Designing a helical minibinder against a DUF5997 family protein

The binder covered a surface made of the target's N-terminus and nearby helices, where lysines and arginines surround small alanine, serine and threonine side chains. The target is a DUF5997 family protein from Actinomycetes, and its sequence may represent a single domain.

Target sequence: MKPATAAAKLGVYLPATPEEFQAGAISRDELDELQQNPPAWLTALRKEGPHPRQVVAARLRVSTSGLARAGMTEPLSTAELDELMADAPGWLRRERASF

Starting binder, 80 residues: SEEVKEKIKKVVEKYFEKAMKGELTEKEALEKAEKEVLKLASLKEALKYLEELEDDFDNPDVIVFALDLTKRIERRLANQ

Modelled complex:
Amino acid sequence: MKPATAAAKLGVYLPATPEEFQAGAISRDELDELQQNPPAWLTALRKEGPHPRQVVAARLRVSTSGLARAGMTEPLSTAELDELMADAPGWLRRERASF
Amino acid sequence: SEEVKEKIKKVVEKYFEKAMKGELTEKEALEKAEKEVLKLASLKEALKYLEELEDDFDNPDVIVFALDLTKRIERRLANQ
């Protein structure tokens, strides 16, 4: 599978992964090994971010399509998500209403 | 067949776009996409075609939509 597909399955932001992860195709066995025995970089990305849009959407309780409509193109760290949740903007409140 | 796989790809793209435009919620889009895919293929065939299509999408948001659809069909198969 392409690195983009594997990153989506792992719930991580592809550009923040190691260059070795991004360098070539990932087998299903390699993906399974990463899932079963997550290396430190995977554990850190899952905890602290920067998070991909699917994870951002899930934590904000909106769809990824809702993020796209709002122009949210940037990954967010866990700290940035916490700040956004503390002071929810109008677009976020509107997208939650339709979720 | 390759024709069925291409039809499934178009179903994924169609319902992703409807969700993005706000014509459907994401949940509604996944439900409708699932129904249309299962008119075109059995549960096992649909999962095989969706697996082959994983790498055909470049937009991460479309990849995630397709993976969510796959998970719905996997759950349906596991409940047979």

All structures and outcomes here were computed, and none was measured in a laboratory. Each design carried a pair of edits to the binder and was compared with the template, the best design up to that point.

The first design was A19Q+D61Q. A19, in the binder's first helix, grazed target S65, while D61, in the fourth, formed a salt bridge with target R53. The pair was predicted to impair binding, and the template stayed. Q19 hydrogen-bonded to target T64 and Q61 to R53, but binder E26 lost contact with target S63. Neutral hydrogen bonds may have been poor compensation for a charge pair.

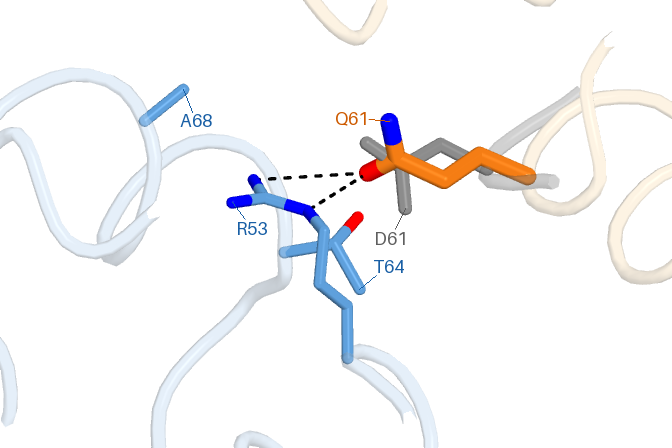
D61Q near target R53, T64 and A68, with the old side chain in gray, the new one in orange and target residues in blue. In every panel, a dashed line is a polar contact in that particular model; a bond that most other predictions lack is treated as absent in the text.

D55L+I63V changed an aspartate in the third helix, which lay against target M1 and K2 and hydrogen-bonded to K2 and T5, and an isoleucine in the fourth, which rested on target A4. The calculation strongly disfavored it and could not place the binder reliably. Leucine cannot make aspartate's side-chain hydrogen bonds, a plausible cause, although valine also offered less nonpolar surface.

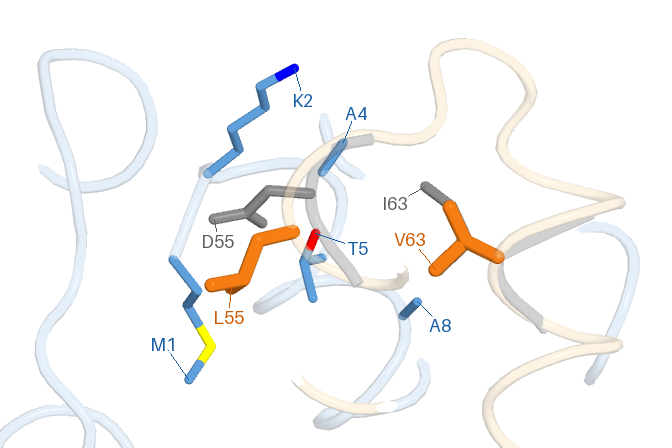
D55L+I63V laid onto the template's pose, beside target M1, K2, A4, T5 and A8.

In M20Y+D61A, the first-helix methionine had only brushed target S65 and A68, and the aspartate had paired with R53. This was a far poorer predicted binder, with no dependable binding position. Removing the charge, crowding the interface with a ring, or both could have been responsible.

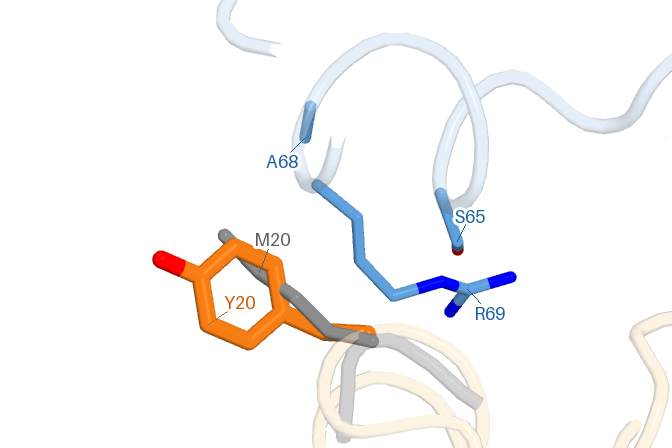
M20Y superimposed on the template's pose, near target S65, A68 and R69.

V62E+I73V altered fourth-helix positions that had no consistent contact with the target. It was predicted to improve binding and became the template. Neither new residue engaged the target, and binder E54 stopped resting against target T5, so the contacts did not explain the gain. Added negative charge might suit this basic surface, but that was only an inference.

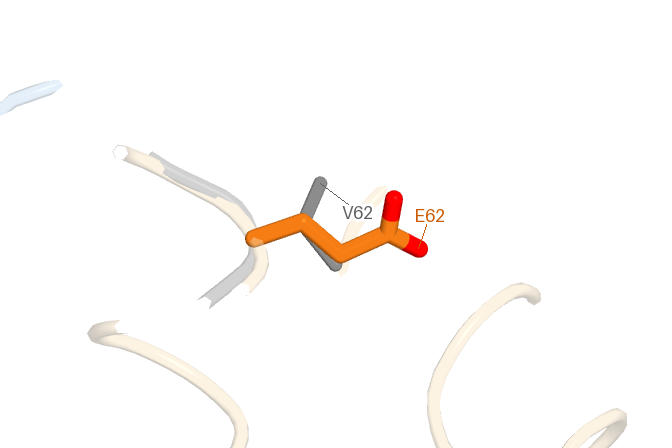
V62E, with no target residue close enough to be drawn.

D55G+L67Y removed the side chain that bound the target's N-terminus and enlarged a fourth-helix leucine lying against target A8 and K9. The result was a large predicted loss, and the binder's placement became uncertain. Glycine has no side chain to accept hydrogen bonds and tends to loosen helices, while tyrosine may have been too bulky.

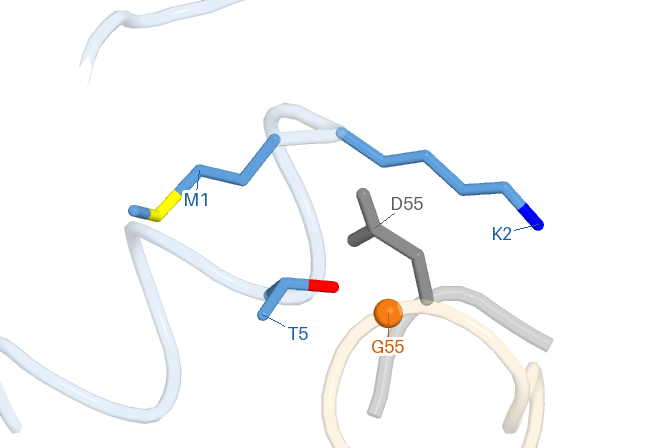
D55G beside target M1, K2 and T5.

Next came E26H+D61M. In the template, second-helix E26 touched target S63 and hydrogen-bonded to the backbone and side chain of T64, while D61 paired with R53. The edits were predicted to destabilize the complex greatly. H26 made no lasting contact, and M61 lay against R53 and T64 without a salt bridge. Nonpolar contact apparently could not replace what these carboxylates had supplied.

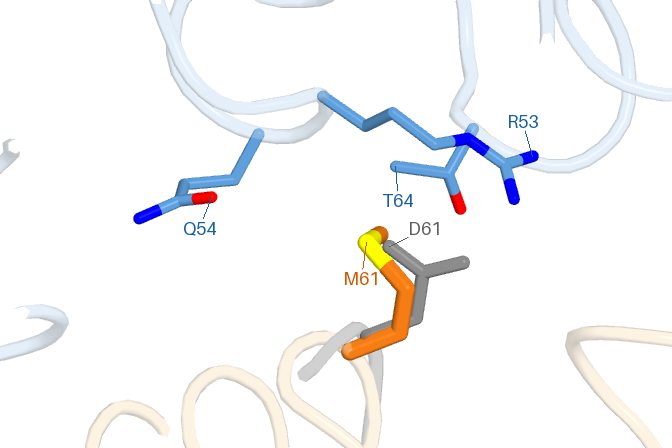
D61M among target R53, Q54 and T64.

G22P+L67A changed a loop glycine that skimmed target R69 and the leucine against A8 and K9. It was a poorer predicted binder. P22 only grazed target S65 and R69, and A67 no longer reached the target. Lost packing was a likely reason, though proline could also have strained the loop.

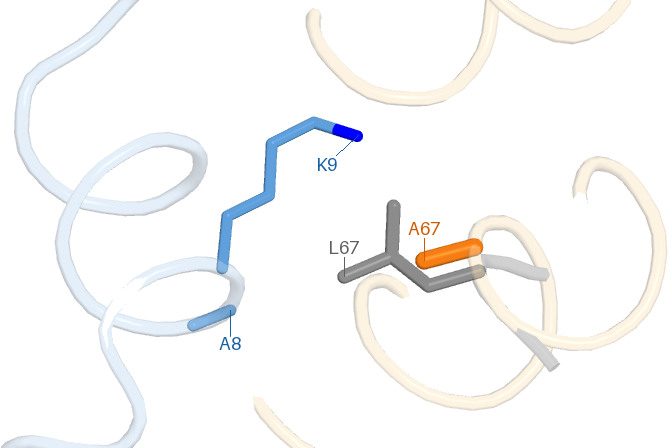
L67A opposite target A8 and K9.

D55E+I63V lengthened the acid bound to target M1, K2 and T5 and shortened the isoleucine, which in this template touched both A4 and T5. Predicted binding fell sharply, and no trustworthy arrangement emerged. Since glutamate kept the charge, the exact reach of aspartate may have mattered, although I63V could have contributed.

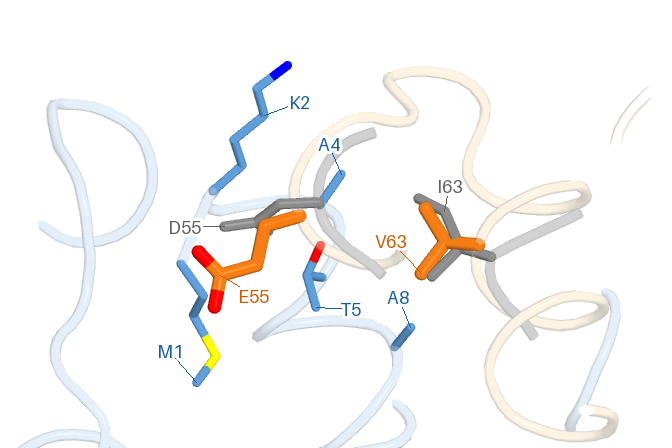
D55E+I63V near target M1, K2, A4, T5 and A8.

E26K+D55S reversed the charge beside target S63 and T64 and put a small hydroxyl side chain at the N-terminal contact. The calculation heavily disfavored the pair and left the binding mode unresolved. Lysine cannot accept hydrogen bonds as glutamate does, and serine probably could not reproduce aspartate's network.

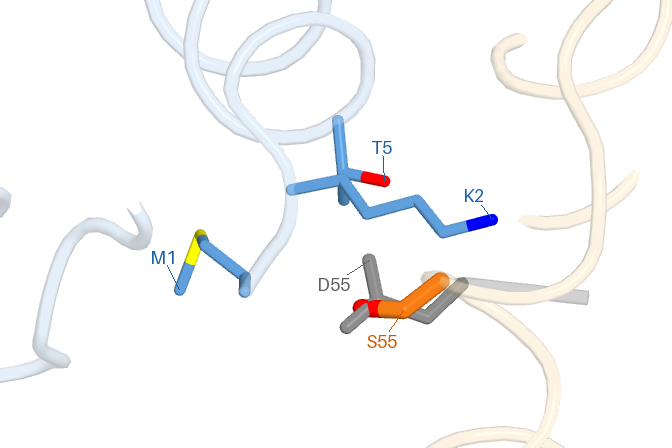
D55S next to target M1, K2 and T5.

E26D+D55H revisited those positions, shortening the acid that bound target T64 and placing an imidazole by K2 and T5. It was predicted to impair binding severely, with the binder again lacking a reliable position. D26 may have fallen short of T64, and histidine differs from aspartate in both shape and charge.

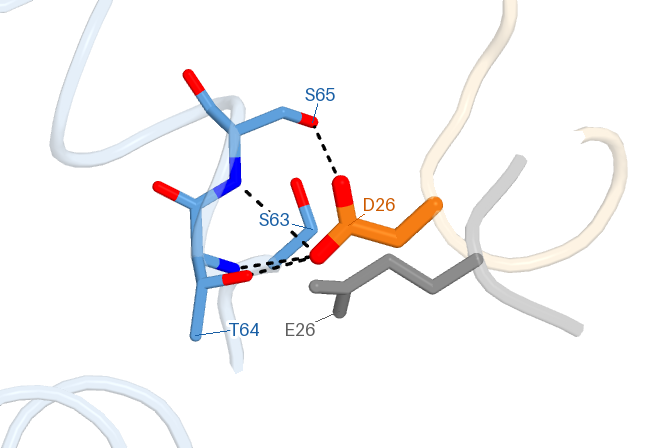
E26D alongside target S63, T64 and S65.

M20L+D55I put branched hydrocarbon side chains at the light contact with target S65 and A68 and at the hydrogen-bonded contact with K2 and T5. A large predicted loss followed, without a credible model of the complex. Isoleucine would leave the target's polar groups unpartnered, which seemed the likelier cause.

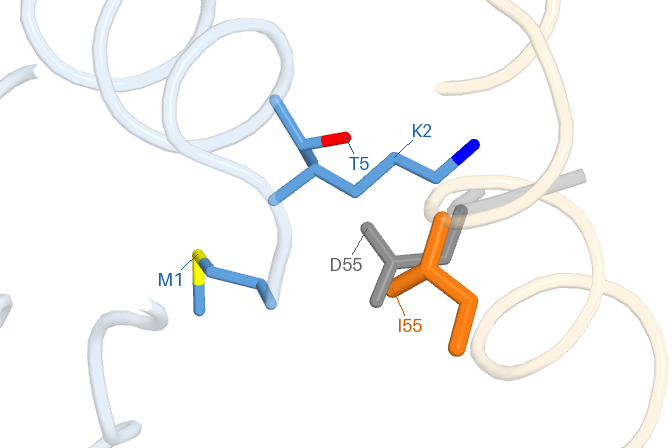
D55I by target M1, K2 and T5.

E54Y+L67K changed both binder residues that met target K9. Third-helix E54 had a salt bridge to it and a backbone hydrogen bond with T5, while L67 lay against A8 and K9. The design was a much poorer predicted binder and could not be positioned with confidence. Removing an acid while adding a lysine may have turned attraction to K9 into repulsion.

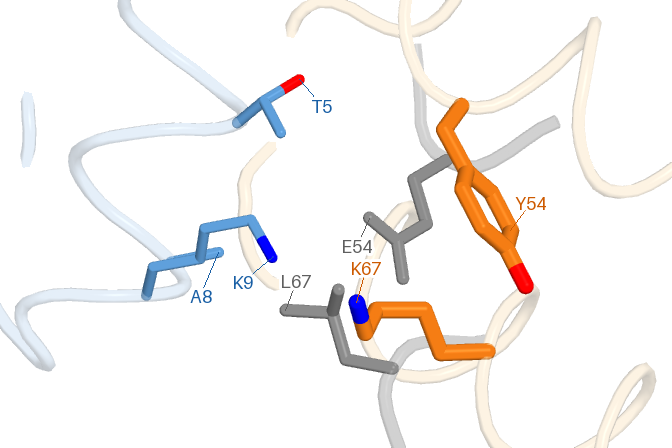
E54Y+L67K around target T5, A8 and K9.

K48Y+K71D replaced lysines in the third and fourth helices, neither in regular contact with the target. It was disfavored by the calculation. The new residues also stayed clear of the target, so the contacts offered no explanation. Making the binder more negative was evidently not sufficient for a predicted gain.

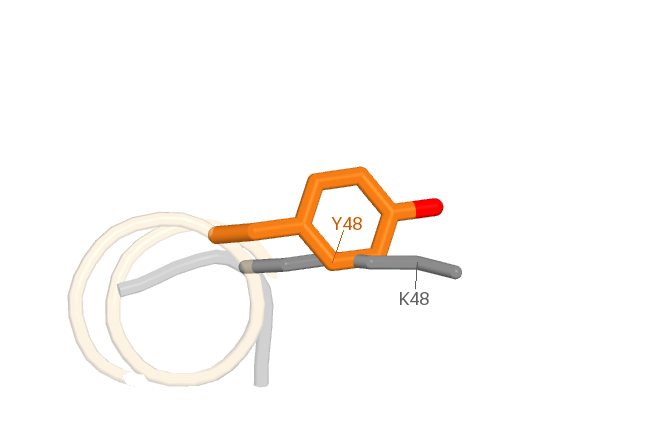
K48Y, with no target residue near enough to be shown.

E54L+D55Y exchanged the neighboring acids that held target K9 and the M1, K2 and T5 patch. It was predicted to destabilize the complex severely, and no settled pose was found. The larger, uncharged side chains presumably gave up both the salt bridge and much of the hydrogen bonding.

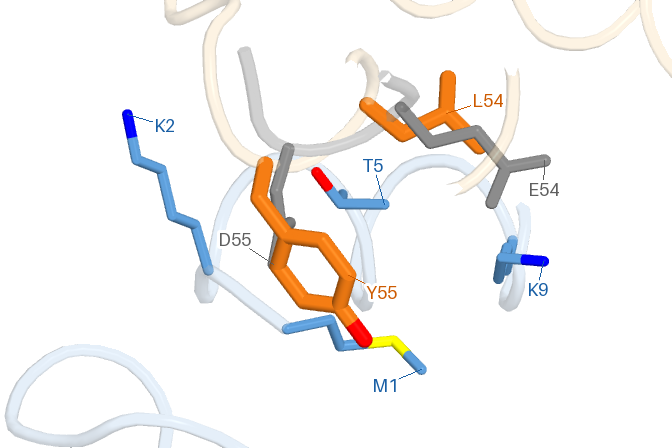
E54L+D55Y facing target M1, K2, T5 and K9.

L47A+L67I trimmed a third-helix leucine with no stable target contact and reshaped the leucine against A8 and K9. This was a far better predicted binder and became the template. A47 stayed off the target, and I67 kept the same partners. Isoleucine may have fitted more snugly against the alanine and the lysine's hydrocarbon stem, or A47 may have eased the binder's own packing. Neither edit was tested alone.

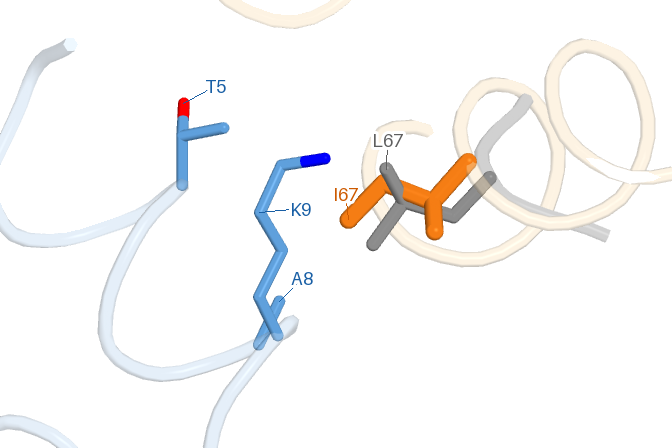
L67I with target T5, A8 and K9.

E54D+D55T shortened the acid paired with target K9 and replaced the aspartate at M1, K2 and T5 with threonine. The predicted loss was large, and the binder's location was left in doubt. Threonine, like serine, probably could not stand in for the carboxylate, and the effect of D54 could not be separated out.

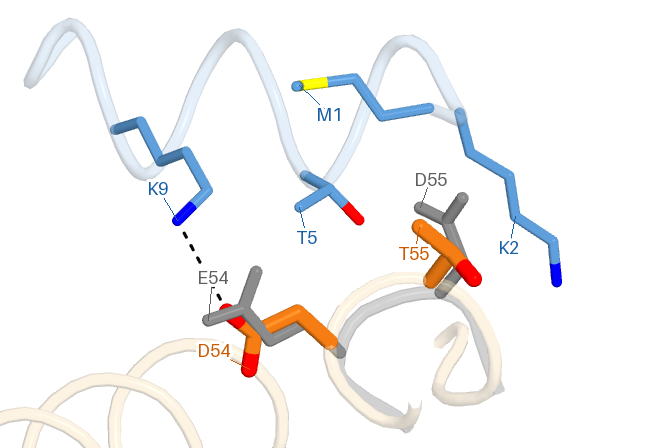
D55T+E54D close to target M1, K2, T5 and K9.

E51K+F57V changed a third-helix glutamate that formed a salt bridge with target R28 and a loop phenylalanine that brushed K2. It was predicted to impair binding. K51 lost hold of the target. V57 gained a backbone hydrogen bond with K2, but binder D55 no longer nestled against that residue. Replacing an acid with a base beside R28 probably contributed.

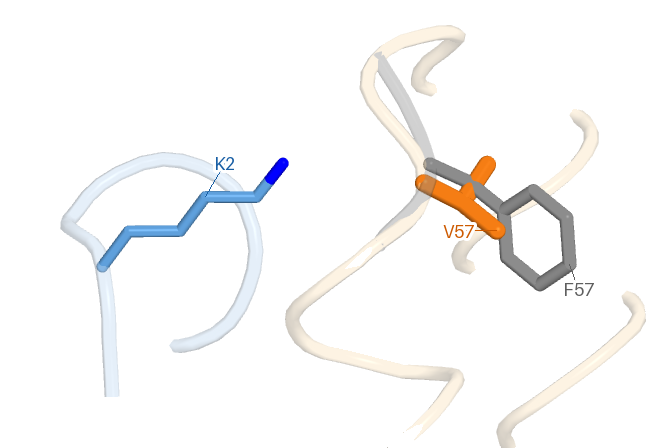
F57V beside target K2.

E26A+I63V removed the carboxylate at target S63 and T64 and shortened the side chain over A4 and T5. The calculation disfavored it. A26 lost contact and V63 only skimmed target T5 and A8, although binder A19 gained a backbone hydrogen bond with target S65 and binder M20 settled against the same serine. Because I63V still allowed a defined pose here, the D55 edits were the likelier cause of the larger losses in its earlier pairings.

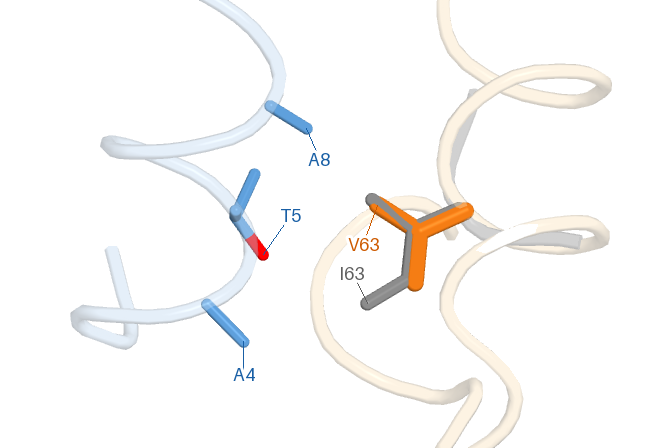
I63V near target A4, T5 and A8.

The best design overall carried L47A+V62E+L67I+I73V. It was a far better predicted binder than the start, and its interface was modelled with confidence.

Final sequence: SEEVKEKIKKVVEKYFEKAMKGELTEKEALEKAEKEVLKLASLKEAAKYLEELEDDFDNPDEIVFAIDLTKRVERRLANQ

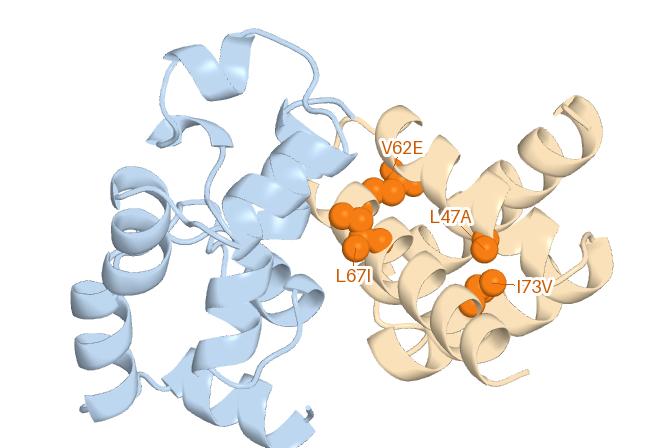
The whole final complex, with the target in pale blue, the binder in pale orange and side chains that differ from the start as orange spheres.

On this target, the predictions favored precisely placed acids around a small nonpolar patch. The strongest case was for binder D55, against target M1, K2 and T5. Every design that replaced it, even with glutamate, suffered a large predicted loss, though each also carried another edit. The predictions likewise favored keeping binder E26 for hydrogen bonds to target T64, and binder E51, E54 and D61 for salt bridges to target R28, K9 and R53, respectively. Binder D58 paired with target K2 and binder V64 lay against target Q54, but neither was varied.

The nonpolar patch did best in the calculation with medium-sized aliphatic side chains, binder I63 over target A4 and T5 and binder I67 against target A8 and K9. Designs with valine at 63, or alanine, tyrosine or lysine at 67, all fared worse. The predictions argued against neutralizing, reversing or resizing the interface acids. They favored retaining A47, E62 and V73, which made no consistent target contact and whose separate contributions remained unknown.